Designing a minibinder against a PaaI family thioesterase

An arginine, long and positively charged, sits in a loop near the start of the target, a PaaI family thioesterase from a Myxococcales bacterium. The binding site includes this loop, a helical patch of aromatic residues and a stretch near the chain's end.

Target sequence: MTHTLPPEGVDLRFPLDTGCVGCSPTNPVGMHLLFRREGDTITGRYTAPEHFRGGPGAVHGGILALLLDEYSCAAGYFLTGHLYVTGSLELRYERAARIGKELTVRAQITDQSHPRYRVIDARIEHEGEMLVRSTGRFFPITPASGVSSPA

Starting binder sequence: GKSFEELYDELIEAAKRGDRKASKRAAEAAYKEAMRIAKKTKNKEYAELLAKQFYRQVMYYIEKGEIKQLAYWLIVNRGFILELVEEMEANQ

Structure prediction before any mutation:
């Protein structure tokens, strides 16, 4: 069945509030991430608060990984209609991301040819400068099972 | 009684007209039906969790008064949510 893409310019949220640290609006210590579609890309903006710091003034590398992972999963869901779990994620930390500075996160599916997973790339930028990029393999799941198919 | 799909679509219509109170009542009705279906599935504890997670997101919008955003959310996720409930019914 052909998936209907969400409208552009609308804040998007996943269909279930799991309490996710990335996207759940009700997780009291979460990032409360929002997503928007721009063509074949899922995007968002995020400013990391002080309590997510790694080294002095820098956002912890694990928080940056969380951003890339979450936006990759969002790209999978909003662009295909299926939920995905992360199989693998490879990151390249090119430049430090600073606490308090607005980041732009983008993710898109770059390979859909494999029957069991999608390759999804993501990146974090500040004012047009690339800070971190990722590529990963993401596997669709059946929600009722909570793991990989079948039902 | 009304199917979950019918209740879901009534919730969409209430949200589209900005009616917060009607949206809350429709959300409660859809949630009750989702729970009724979930309690009959083979993996009912997990199915009940999914229904609660659906309701939690709906009520987030309603309690914030973001009824227009609720309408968009319902429309964007309609296919996934209806398929999820269909899978629950198939696993009874």
């Amino acid at each position: 069945m052909t998936h209907t893409l969400p409208p552009e310019g609308v804040d998007l949220r996943f269909p279930l509030d799991t309490g996710c640290v990335g996207c759940s609006p009700t997780n009291p210590v979460g990032m409360h991430l929002l997503f928007r579609r721009e063509g074949d890309t899922i995007t968002g903006r995020y400013t990391a608060p002080e309590h997510f710091r790694g080294g002095p003034g820098a956002v912890h590398g694990g928080i940056l990984a969380l951003l890339l992972d979450e936006y990759s999963c969002a790209a999978g869901y909003f662009l295909t209609g299926h939920l995905y779990v992360t199989g693998s994620l490879e990151l390249r930390y090119e430049r430090a991301a600073r606490i308090g500075k607005e980041l732009t996160v983008r993710a898109q599916i770059t390979d859909q040819s494999h029957p069991r997973y999608r390759v999804i790339d993501a990146r974090i930028e500040h004012e047009g400068e690339m800070l971190v990029r990722s590529t990963g393999r993401f596997f669709p799941i059946t929600p009722a099972s909570g793991v990989s198919s079948p039902a | 009684g009304k199917s979950f799909e019918e209740l879901y679509d009534e919730l969409i219509e209430a949200a589209k007209r900005g009616d917060r109170k009607a949206s809350k009542r429709a959300a409660e009705a859809a949630y009750k039906e989702a729970m009724r279906i979930a309690k009959k599935t083979k993996n009912k504890e997990y199915a009940e969790l999914l229904a609660k997670q659906f309701y939690r997101q709906v009520m987030y919008y309603i309690e914030k008064g973001e009824i227009k955003q609720l309408a968009y959310w319902l429309i964007v996720n309609r296919g996934f949510i209806l398929e999820l409930v269909e899978e629950m019914e198939a696993n009874q």

The 92-residue binder meets the site with its third and fourth helices. All structures here are models, so every effect on binding is a prediction, not a measurement. Each trial changes the best design so far, called the parent sequence.

Problem 1. Binder Tyr46, in helix 3, hydrogen-bonds to the backbone of target Pro143 and rests against Pro143 and Gly146. What happens with glutamate in place of Tyr46?

Solution. The variant is predicted to bind more weakly and is dropped. Glutamate only grazes target Val147 and Ser148, and binder Phe80 loses touch with target Leu16. In this parent sequence, the lost packing and hydrogen bond probably go uncompensated.

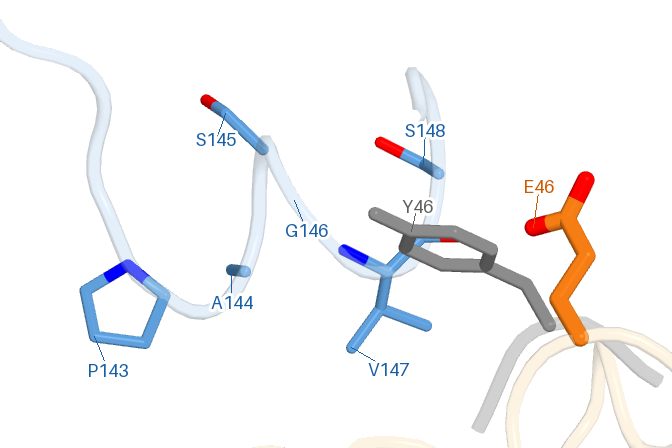
Glutamate (orange, new) in place of Tyr46 (gray, old), beside target Pro143 through Ser148 (blue). Each close-up shows one of several predicted models, with close polar atoms joined by dashes; the description keeps to bonds found in a majority of the models.

Problem 2. Binder Leu84, in helix 4, lies against target Pro143. How does tyrosine in place of Leu84 fare?

Solution. It is predicted to impair binding, so leucine stays. Tyrosine still meets Pro143, and the contacts do not explain the loss.

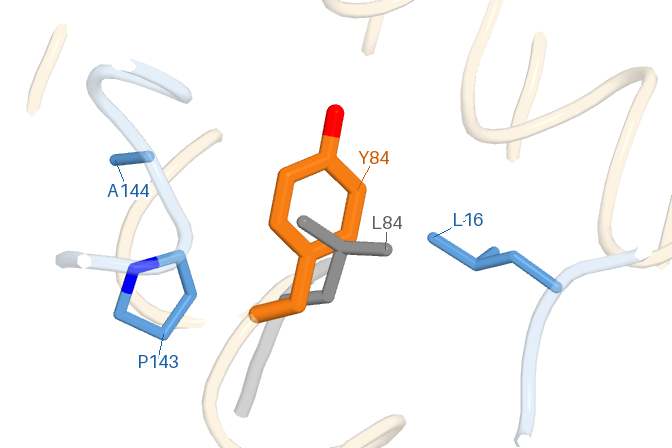
Tyrosine in place of Leu84, with target Leu16, Pro143 and Ala144.

Problem 3. Binder Arg56, in helix 3, leans on target Asp17. What does asparagine in place of Arg56 do?

Solution. The change is computed to be unfavorable and is discarded. Asparagine hardly reaches Asp17. Being short and neutral, it probably gives up both packing and attraction to that negative charge.

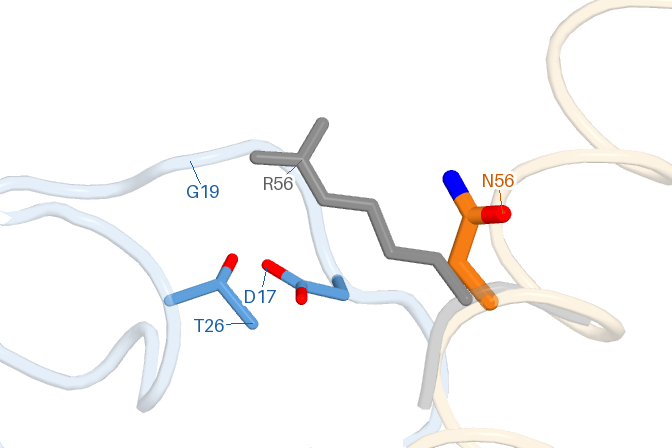
Asparagine in place of Arg56, with target Asp17, Gly19 and Thr26.

Problem 4. Binder Glu87, in helix 4, brushes target Thr142, Pro143 and Ala144. What follows from aspartate in place of Glu87?

Solution. Predicted binding is about the same, and the parent sequence stands. Aspartate keeps the charge and just skims Ala144. Shortening such a peripheral side chain seems to cost little.

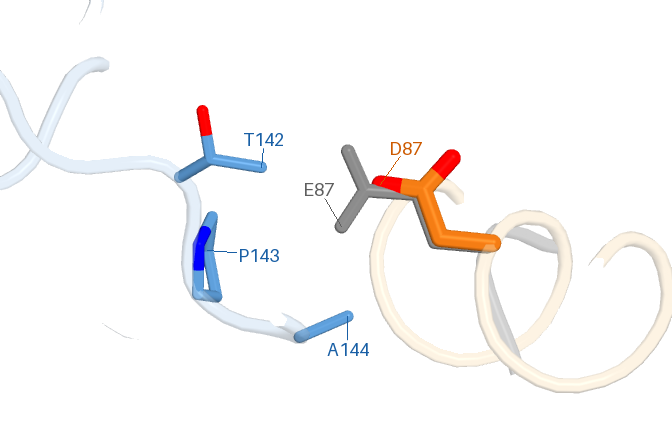
Aspartate in place of Glu87, with target Thr142, Pro143 and Ala144.

Problem 5. Binder Arg56 still rests on target Asp17. How does tyrosine in place of Arg56 compare?

Solution. This variant is predicted to bind far more weakly and is set aside. It has no reliable modeled placement. Like asparagine, tyrosine removes the positive charge, and its rigid ring may also fit poorly.

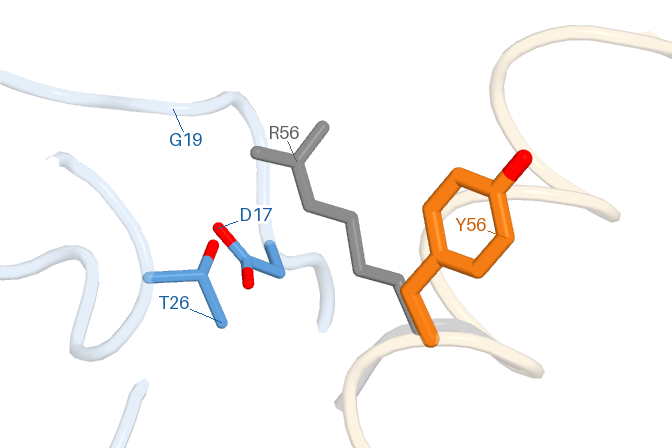
Tyrosine in place of Arg56, overlaid on the parent's pose near target Asp17, Gly19 and Thr26.

Problem 6. Binder Asn43, in a loop, has no steady target contact, while Val76 in helix 4 nestles against target Pro6 and Phe78. What happens with leucine in place of Asn43 and glutamate in place of Val76?

Solution. The pair is predicted to be very damaging, and neither change is kept. The binder's position becomes uncertain. A charge pressed into a nonpolar patch is a plausible cause, though neither change is tested alone.

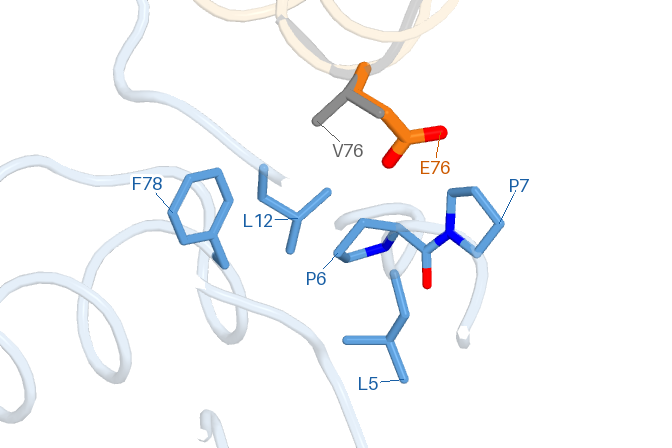
Glutamate in place of Val76, overlaid on the parent's pose near target Pro6, Leu12 and Phe78.

Problem 7. Binder Gln53, in helix 3, contacts target Leu16, Asp17 and Thr18, and its backbone hydrogen-bonds to that of Asp17. What does tryptophan in place of Gln53 do?

Solution. It is computed to be highly unfavorable, so glutamine remains. Tryptophan touches only Leu16, the backbone bond disappears, and binder Trp73 loses its bond to the target Arg13 backbone. The bulky rings probably prevent a close approach to the loop.

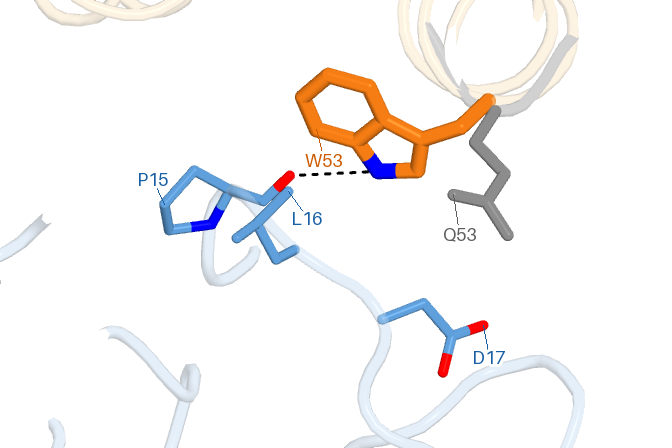
Tryptophan in place of Gln53, with the old binder overlaid on the new pose near target Pro15, Leu16 and Asp17.

Problem 8. In helix 4, binder Gln69 grazes target Val10. Binder Asn77 contacts target Pro15 and Tyr77, hydrogen-bonding to that tyrosine and the target Arg13 backbone. How do asparagine in place of Gln69 and tyrosine in place of Asn77 fare?

Solution. Together they are predicted to impair binding severely and are dropped. No trustworthy complex emerges. A large ring may disrupt the bonds that the compact Asn77 makes, but the two effects cannot be separated.

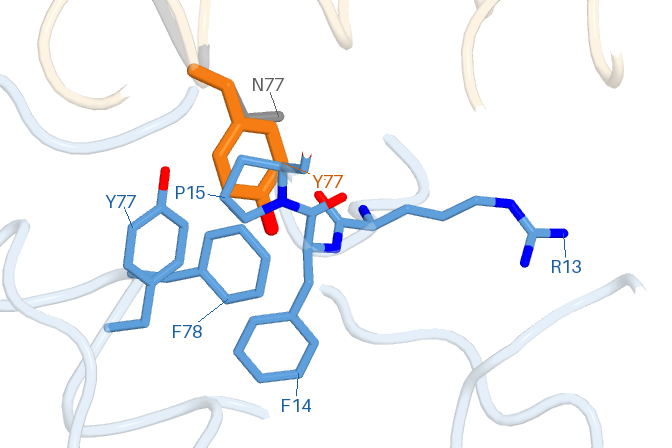
Tyrosine in place of binder Asn77, overlaid on the parent's pose near target Arg13, Pro15 and Tyr77.

Problem 9. Binder Phe80, in helix 4, sits among target Pro15, Leu16, Tyr77, Leu83 and Pro143. What follows from tyrosine in place of Phe80?

Solution. The change is predicted to be tolerated, with no clear gain, and is not adopted. Contact with Leu16 goes, as does the bond from binder Trp73 to the target Arg13 backbone. The retained ring makes the other contacts, which apparently suffices.

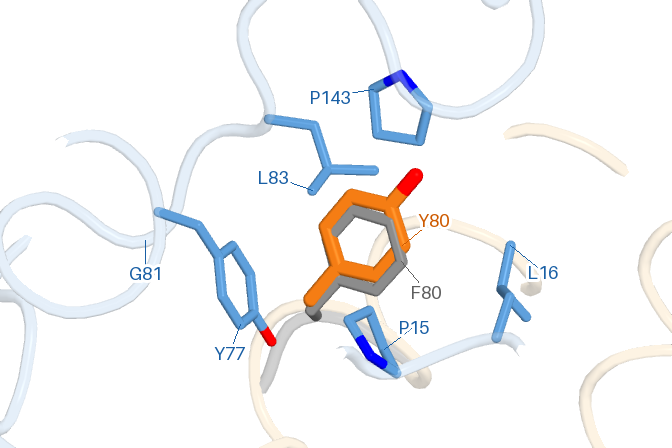
Tyrosine in place of Phe80, with target Pro15, Leu16, Tyr77, Leu83 and Pro143.

Problem 10. Binder Gln57, in helix 3, lightly touches target Arg13, Phe14, Asp17 and Pro25. What happens with valine in place of Gln57?

Solution. The variant is predicted to bind more tightly and becomes the parent sequence. Valine settles against Asp17. A compact side chain may seat better here than a flexible, polar one with only glancing contacts.

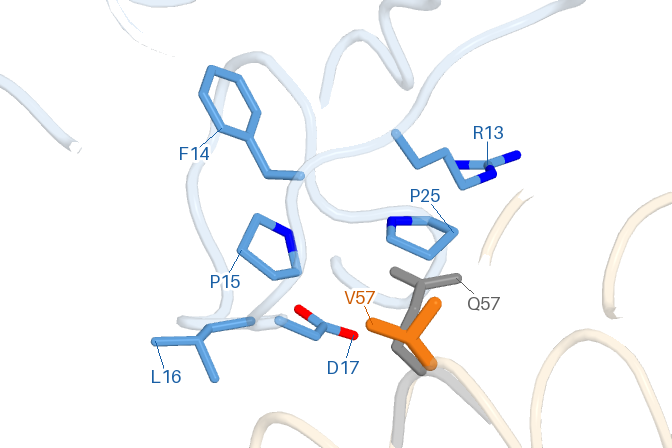
Valine in place of Gln57, with target Arg13 through Asp17 and Pro25.

Problem 11. Binder Tyr72, in helix 4, lies against target Val10. What does arginine in place of Tyr72 do?

Solution. The design is far inferior by the score and is discarded. It finds no dependable position on the target. A long, charged side chain may suit the surroundings of Val10 poorly, though no contacts are available to confirm this.

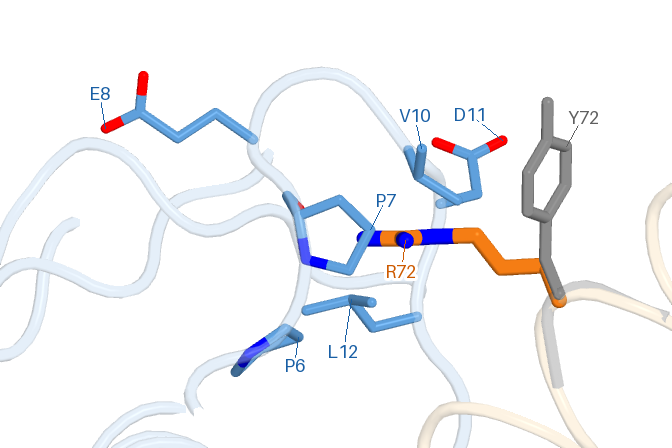
Arginine in place of Tyr72, overlaid on the parent's pose near target Glu8, Val10 and Asp11.

Problem 12. Binder Gln53 lies along target Leu16, Asp17 and Thr18, with a backbone bond to Asp17. How does alanine in place of Gln53 compare?

Solution. Predicted binding hardly moves, so glutamine stays. Alanine loses Thr18 but keeps the rest, including the backbone bond, while binder Tyr46 gains target Ser145 and binder Val57 gains target Leu16. Taken with the tryptophan trial, this suggests that close backbone approach matters more than side-chain reach.

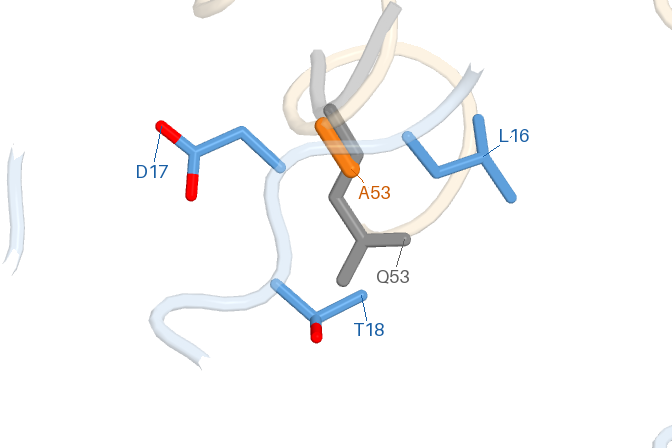
Alanine in place of Gln53, with target Leu16, Asp17 and Thr18.

Problem 13. Binder Phe80 now contacts target Pro15, Leu16, Tyr77 and Leu83, and binder Leu84 contacts target Pro143 and Ala144. What happens with glutamate in place of Phe80 and glycine in place of Leu84?

Solution. A large loss of binding is predicted, and both changes are dropped. The modeled placement is unreliable. Glutamate brings charge to a largely nonpolar patch, and glycine removes packing and may loosen the helix; either could be responsible.

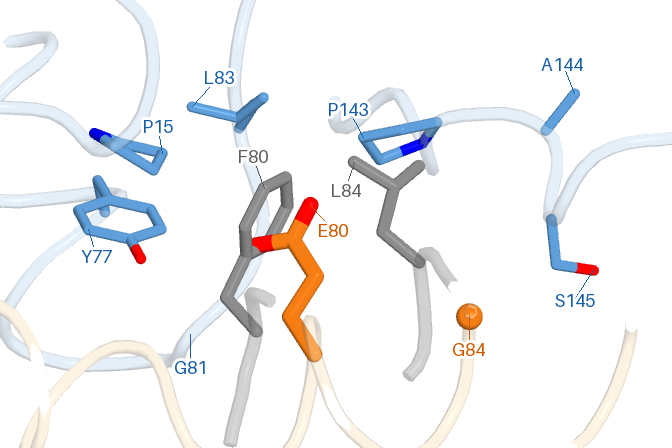
Glutamate in place of Phe80 and glycine in place of Leu84, near target Pro15, Tyr77, Leu83 and Pro143.

Problem 14. In this parent sequence, binder Tyr46 rests on target Val147 and binder Tyr72 on target Val10. How do glutamate in place of Tyr46 and asparagine in place of Tyr72 fare?

Solution. The pair is predicted to improve binding, and both changes enter the parent sequence. Glu46 skims target Pro143 through Gly146, and Asn72 makes no lasting contact, so the contacts do not explain the gain. Neither change can take the credit alone. Glu46 was unfavorable in trial 1, suggesting that context matters, and the arginine result in trial 11 seems to reflect more than losing a tyrosine.

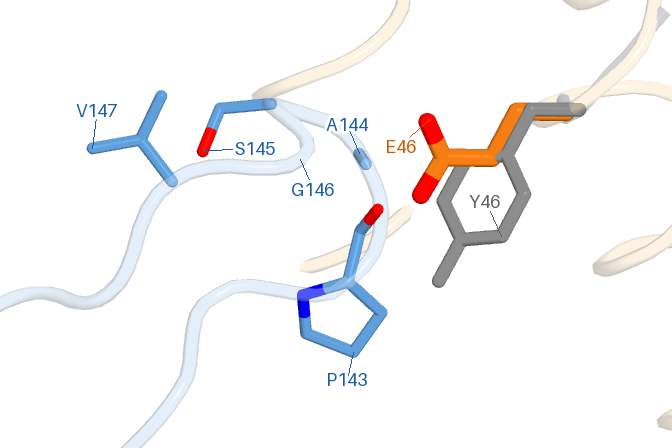
Glutamate in place of Tyr46, with target Pro143 through Val147.

Problem 15. Binder Asn43, in its loop, now brushes target Ser145. What follows from glutamine in place of Asn43?

Solution. The change is computed to be roughly neutral and is not kept. Glutamine has no steady contact, and binder Leu84 loses target Ala144. This loop position probably contributes little.

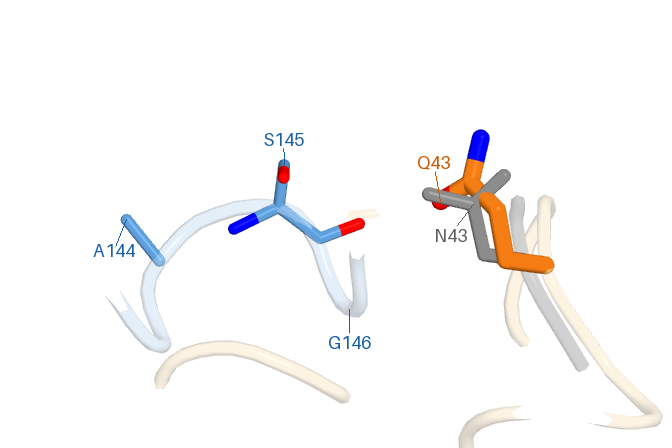
Glutamine in place of Asn43, with target Ala144, Ser145 and Gly146.

Problem 16. Binder Leu50, in helix 3, meets target Pro143 and Ala144. Binder Trp73, in helix 4, lies against target Arg13 and Pro15 and hydrogen-bonds to the backbone of Arg13 and Phe14. What do methionine in place of Leu50 and tyrosine in place of Trp73 do?

Solution. They are predicted to be tolerated without clear benefit, so the parent sequence stands. Met50 contacts target Leu16 and Pro143, while Tyr73 rests on target Pro15 and bonds to its backbone. Binder Leu84 trades target Ala144 for Leu16. The new contacts may roughly offset the old.

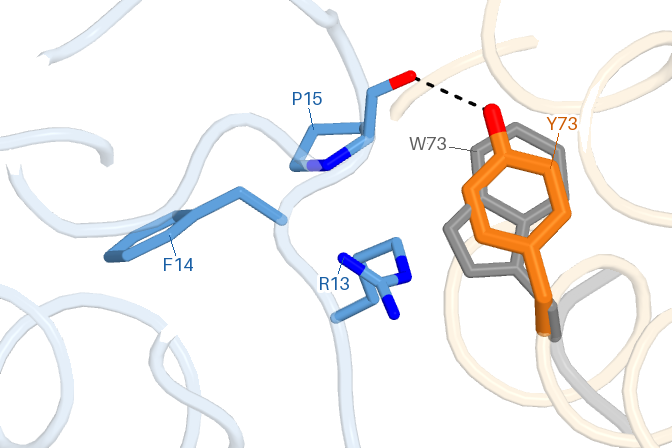
Tyrosine in place of Trp73, with target Arg13, Phe14 and Pro15.

The best design comes from trial 14 and carries Glu46, Val57 and Asn72. It is predicted to bind far more tightly than the starting binder, with a confidently modeled interface.

Final sequence: GKSFEELYDELIEAAKRGDRKASKRAAEAAYKEAMRIAKKTKNKEEAELLAKQFYRVVMYYIEKGEIKQLANWLIVNRGFILELVEEMEANQ

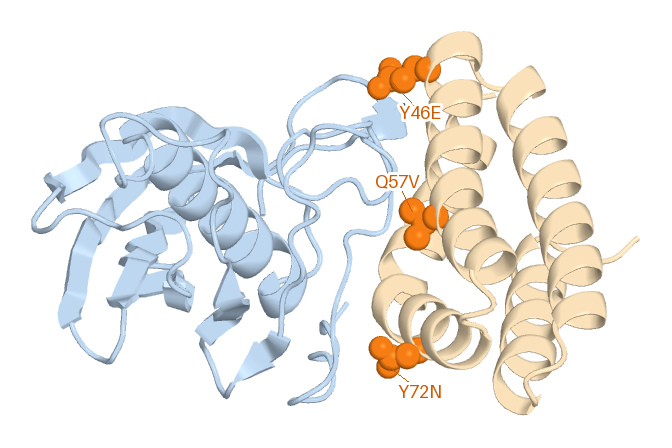
The final complex, with the target pale blue, the binder pale orange and the side chains that differ from the start as orange spheres.

The predictions favor a binder that hugs the target loop from Arg13 to Asp17. On binder helix 3, that means glutamine or alanine at 53, positively charged arginine at 56 and compact valine at 57, all beside target Asp17. Binder Tyr60 and Tyr61, never varied, meet target Pro25 and Arg13 respectively.

On helix 4, the models favor a hydrogen-bonding aromatic at 73 and phenylalanine or tyrosine at 80, both against target Pro15. They retain the small, polar Asn77 for its hydrogen bonds and nonpolar Val76 against target Pro6, Leu12 and Phe78, although these are changed only in pairs. Binder Leu50 and Leu84 cover the target's Pro143 and Ala144 patch. Binder positions 43 and 87 accept conservative changes, and Glu46 is favored only in company with Asn72 and Val57.

The predictions argue against tryptophan at binder position 53, loss of arginine at 56, arginine at 72 and tyrosine at 84. Less certainly, they also warn against negative charge at 76 or 80 and a large ring at 77.